Student: Which surface of the target does this antibody Fv cover?

Tutor: A run of loop residues, the adjoining helix and nearby strands, with both acidic and hydrophobic patches. The target is a cyanobacterial protein containing a calcium/calmodulin-dependent protein kinase II association domain. Every structure and binding verdict here is a computed prediction, not a measurement.

Student: The target sequence is: MPSADAVEALGTAWGKALASRDPHKIHALYDKEAVLLATFTNELDTPTEIHNYFVGLTKREGLQVQFDEQNIRILDNDTATNSGLYTFSFIENGKRVFVPARYTFVYAKRGNDWLIVEHHSSVRPEKTDAKSVQK

The starting design, numbered sequentially along each chain, is: VH: EVQLQQSGTVLARPGASVKMSCKASGYFSTYTRIHWVKQRPGQGLEWIGTINPSRGIISYNQKFKGKAKLTAVTSASTAYMEVSSLTNEDSAVYYCTREEADEQIGMEYWGQGTSVTVSS VL: DVLMTQTPLSLPVSLGDQASISCRSSQSPHPLNLPIDVEWYLQKPGQSPKLLIYKTSNRYSGVPDRFSGSGSGTDFTLKISRVEAEDLGVYYCFQNQRGYTFGGGTKLEIK

If we swap in light-chain Leu32Gln, does the binder hold on any differently?

Tutor: Yes, its predicted hold is far weaker. Leu32, in CDR-L1, rests against target Phe88 and Val99. With glutamine, the complex cannot be modelled reliably, so the new contacts are unknown. A polar amide probably suits that greasy patch poorly.

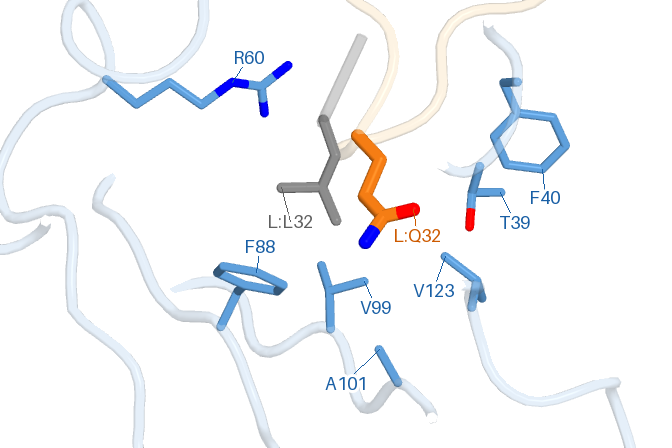
Light-chain Leu32Gln near target Phe88 and Val99, with the old side chain gray, the new one orange and target residues blue. These views use one predicted model apiece and draw its polar contacts as dashes; some don't hold up in repeat predictions, and the text doesn't count them.

Student: Consider light-chain Leu32Val. Does it raise, lower or preserve binding?

Tutor: It sharply lowers predicted binding, again with no trustworthy placement. Valine is hydrophobic but shorter and branched nearer the backbone, so reaching Phe88 and Val99 may take leucine's length and shape too. Leucine stays.

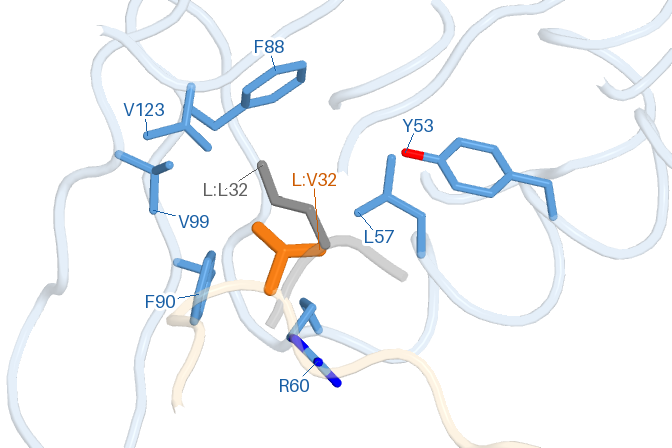
Light-chain Leu32Val near target Phe88, Phe90 and Val99.

Student: Would light-chain Gln97Thr disrupt binding?

Tutor: No, predicted binding looks undisturbed. This CDR-L3 residue hydrogen-bonds to target Asn42 backbone to backbone, which threonine does too. Light-chain Asn33 slips off target Phe40 at no evident cost. Without a gain, the change is not kept.

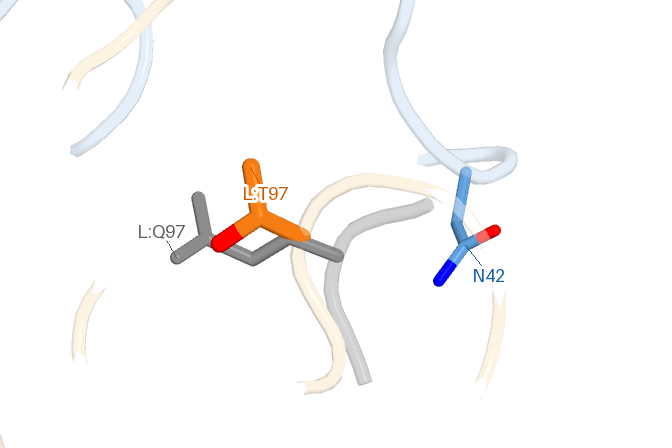
Light-chain Gln97Thr beside target Asn42.

Student: Does heavy-chain Tyr31Asp alter the hold?

Tutor: Yes, the modelled hold weakens. The CDR-H1 tyrosine lies against target Thr46 and Pro47, whereas aspartate only grazes them. Heavy-chain Ala101 picks up Thr46, but heavy-chain Asp102 loses its packing there and its backbone-mediated bonds with target Thr48. Losing the ring and adding negative charge near an acidic patch could both hurt.

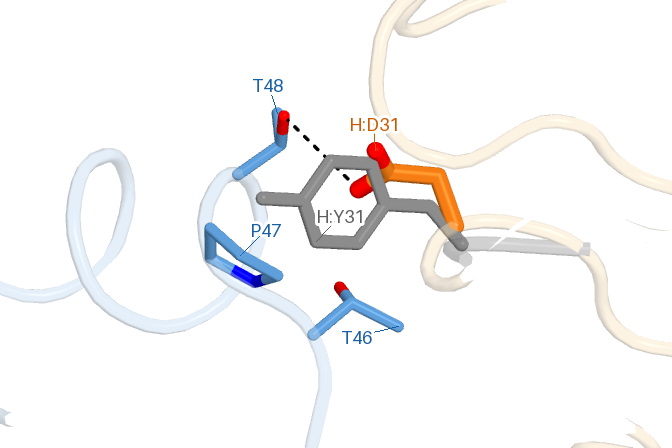
Heavy-chain Tyr31Asp near target Thr46, Pro47 and Thr48, with the old binder laid onto the new pose.

Student: Take heavy-chain Arg33Lys. Does binding rise, fall or stay level?

Tutor: It is predicted to fall. Arg33, in CDR-H1, forms salt bridges with target Asp45 and Glu49. Lysine keeps them, and heavy-chain Gln104 gains contact with Glu49, so the contacts don't explain the drop. Arginine's broad guanidinium group may span the acids better.

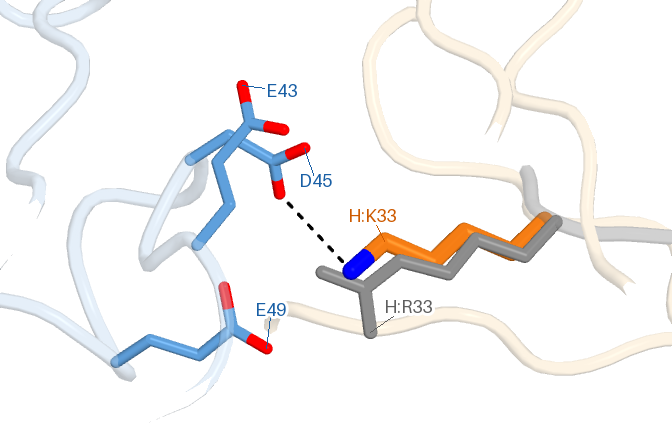
Heavy-chain Arg33Lys near target Asp45 and Glu49.

Student: Would light-chain Asn96Arg upset binding?

Tutor: No, the prediction is about the same. Both residues bond to target Asn42 through the CDR-L3 backbone, so the side chain probably matters little. Heavy-chain Gln104 again meets Glu49, without apparent benefit. Asparagine stays.

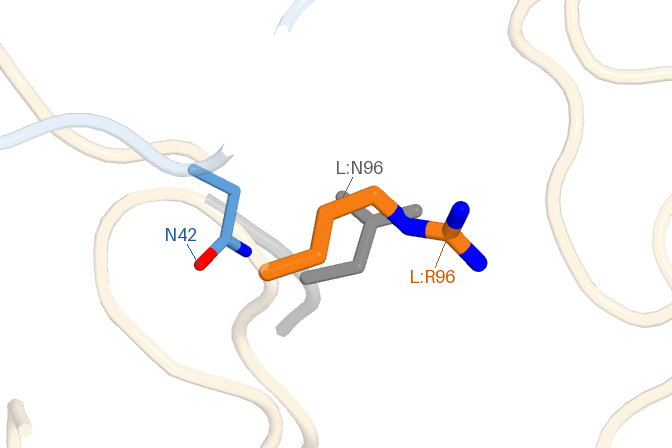
Light-chain Asn96Arg beside target Asn42.

Student: With light-chain Gly99Trp swapped in, is the grip any different?

Tutor: Not really; the computed grip is much as before. Tryptophan retains glycine's backbone hydrogen bond from CDR-L3 to target Asn42. Its bulk seems tolerated but adds no contact, and the starting design remains the working design.

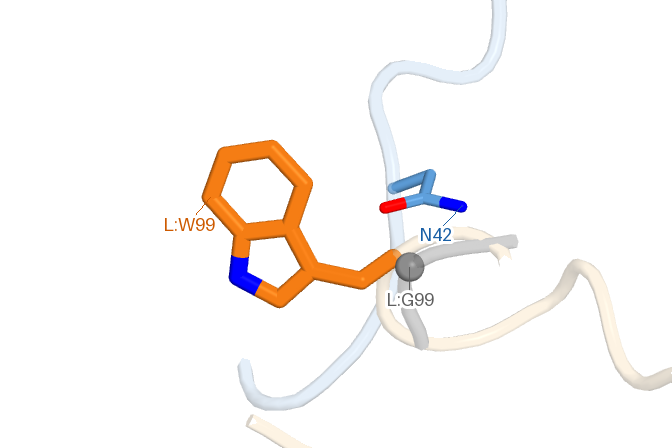
Light-chain Gly99Trp beside target Asn42.

Student: Consider heavy-chain Asp102Asn. What happens to binding?

Tutor: Predicted binding rises, and this becomes the working design. In CDR-H3, aspartate lies against target Thr46 and hydrogen-bonds to it and Thr48. Asparagine keeps the packing and the Thr48 bonds, though this model lacks the Thr46 bond. No added contact explains the gain; a neutral amide may relieve repulsion from target Asp45 and Glu49.

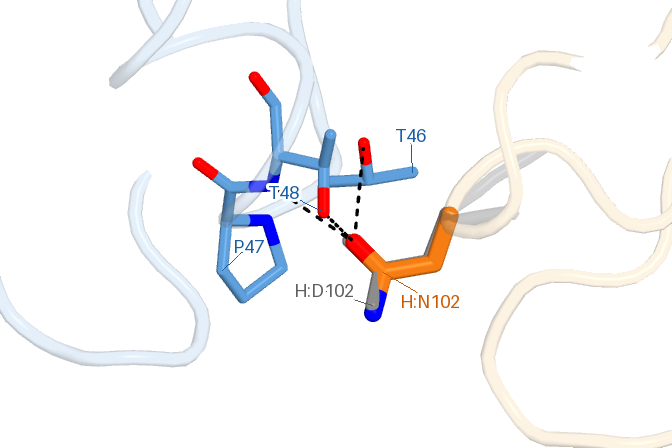
Heavy-chain Asp102Asn near target Thr46, Pro47 and Thr48.

Student: Would heavy-chain Ile57Phe disrupt binding?

Tutor: No, it enhances modelled binding and joins the working design. Isoleucine, in CDR-H2, touches only target Asp45. Phenylalanine keeps that contact and reaches target Val35 on a strand, plausibly burying more hydrophobic surface.

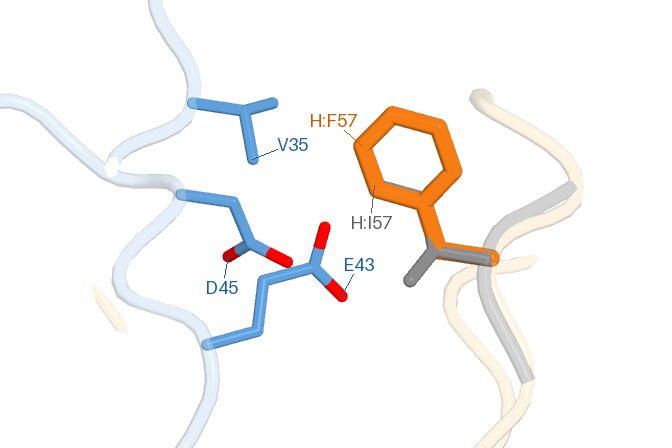
Heavy-chain Ile57Phe near target Val35 and Asp45.

Student: If we swap in light-chain Asn33Ala, does the hold shift?

Tutor: Yes, it is predicted to hold better, and alanine is carried forward. In the working design, the backbone of this CDR-L1 asparagine bonds to target Arg60; alanine instead nestles against target Phe40. Light-chain His30 trades target Val123 for Thr39, and light-chain Leu34 gains packing and a backbone bond with target Thr41. The small side chain seems to let the loop settle more snugly.

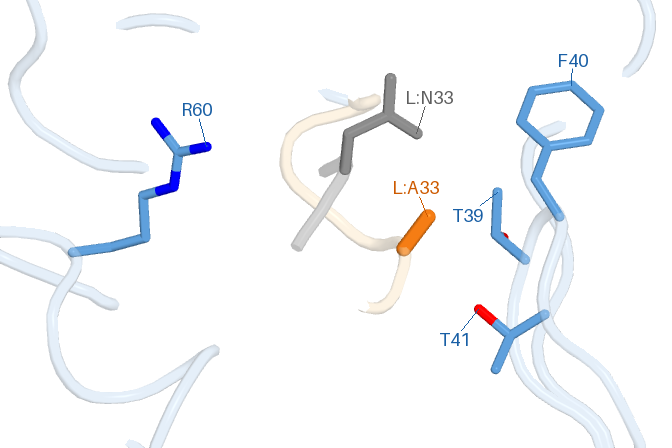
Light-chain Asn33Ala near target Thr39, Phe40, Thr41 and Arg60.

Student: Does the reversal, heavy-chain Phe57Ile, raise, lower or preserve binding?

Tutor: It lowers predicted binding. Isoleucine still touches Asp45 but gives up Val35, and light-chain His30 loses Thr39. That supports the idea that the ring's reach matters, so phenylalanine stays.

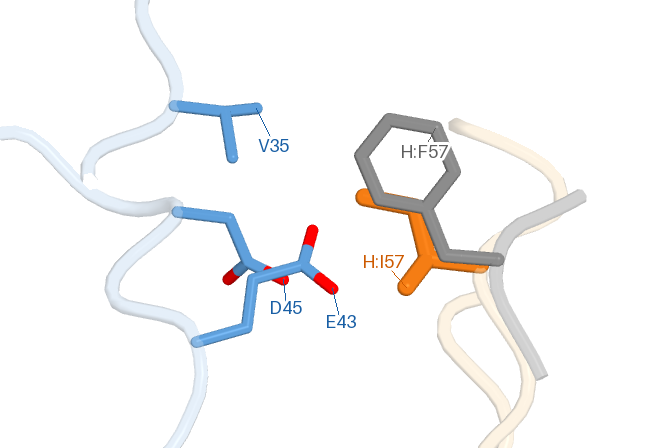
Heavy-chain Phe57Ile near target Val35 and Asp45.

Student: Would heavy-chain Tyr31Phe disturb binding?

Tutor: No, computed binding is essentially level. The working design's tyrosine also hydrogen-bonds to the backbone of target Lys32. Phenylalanine forfeits that but still covers Thr46 and Pro47. Set beside the aspartate design, this suggests the ring matters more than the hydroxyl. Tyrosine is retained.

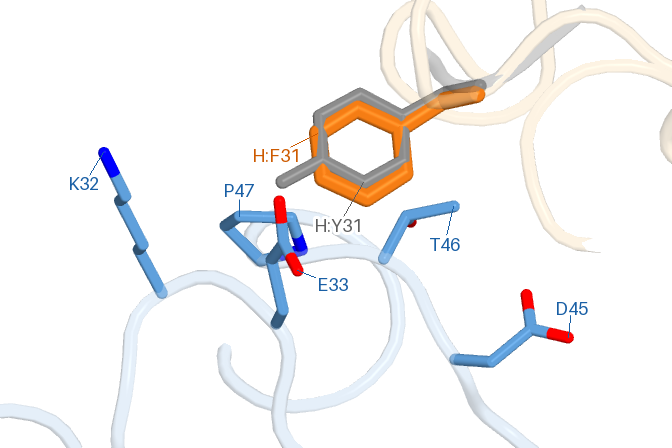
Heavy-chain Tyr31Phe near target Lys32, Thr46 and Pro47.

Student: Does the binder hold on differently with light-chain Gly99Pro?

Tutor: Yes, the predicted hold is much poorer. Glycine's backbone bond to target Asn42 disappears, and proline hardly meets that residue. Light-chain Arg98 gains a backbone bond there, but light-chain Leu32 moves from Phe88 to Phe40 and Phe90, light-chain His30 loses Thr39, and heavy-chain Asn102 loses a Thr46 bond present in the working design. Since tryptophan is tolerated, the likely trouble is proline's constrained backbone and missing amide hydrogen.

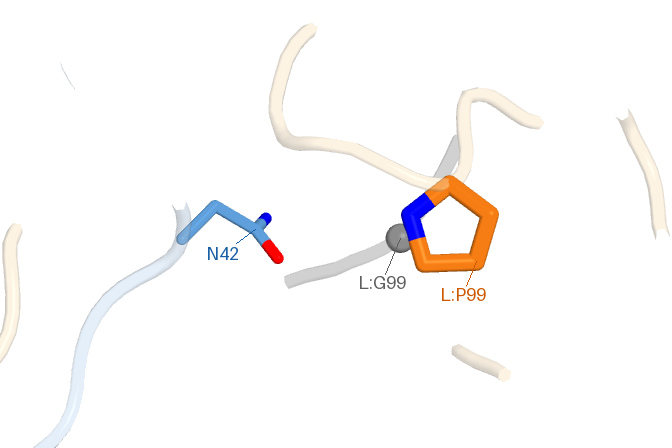
Light-chain Gly99Pro beside target Asn42.

Student: Consider heavy-chain Arg33Asn. Which way does binding go?

Tutor: Far down, by prediction, and the binder's position is too uncertain to read contacts. Short, neutral asparagine cannot reproduce arginine's salt bridges to target Asp45 and Glu49. Since lysine also falls short, both charge and shape probably count.

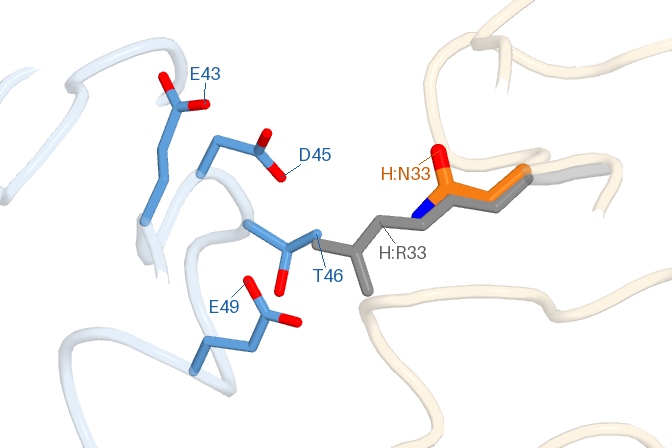
Heavy-chain Arg33Asn near target Asp45 and Glu49, with the variant laid onto the earlier design's pose.

Student: Which design is best overall?

Tutor: The one combining heavy-chain Asp102Asn and Ile57Phe with light-chain Asn33Ala. It is predicted to bind far better than the start, with a confidently modelled interface.

Its sequence is: VH: EVQLQQSGTVLARPGASVKMSCKASGYFSTYTRIHWVKQRPGQGLEWIGTINPSRGFISYNQKFKGKAKLTAVTSASTAYMEVSSLTNEDSAVYYCTREEANEQIGMEYWGQGTSVTVSS VL: DVLMTQTPLSLPVSLGDQASISCRSSQSPHPLALPIDVEWYLQKPGQSPKLLIYKTSNRYSGVPDRFSGSGSGTDFTLKISRVEAEDLGVYYCFQNQRGYTFGGGTKLEIK

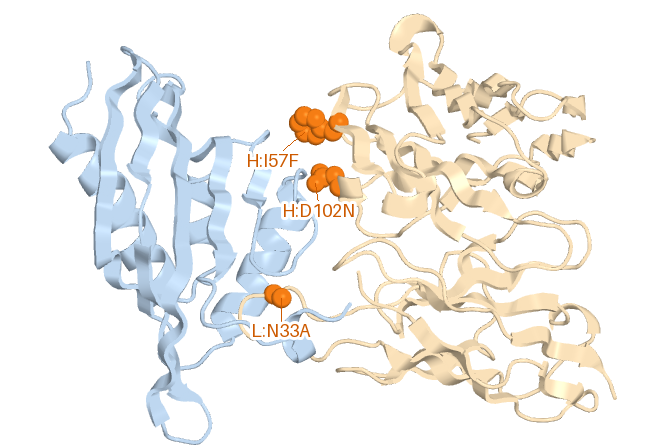
The whole final complex, with the target pale blue, the binder pale orange and side chains that differ from the start as orange spheres.

Student: So what does this target want from a binder?

Tutor: On the heavy chain, the predictions favor arginine at 33 for target Asp45 and Glu49, an aromatic ring at 31 over Thr46 and Pro47, phenylalanine at 57 reaching Val35, and neutral asparagine at 102 beside Thr46 and Thr48. On the light chain, they favor leucine at 32 against target Phe88 and Val99, small alanine at 33 against Phe40, and a CDR-L3 backbone free to bond with Asn42, with some latitude in the side chains at 96, 97 and 99.

They argue against aspartate at heavy-chain 31 or 102, lysine or asparagine at heavy-chain 33, a polar or shorter side chain at light-chain 32, and proline at light-chain 99.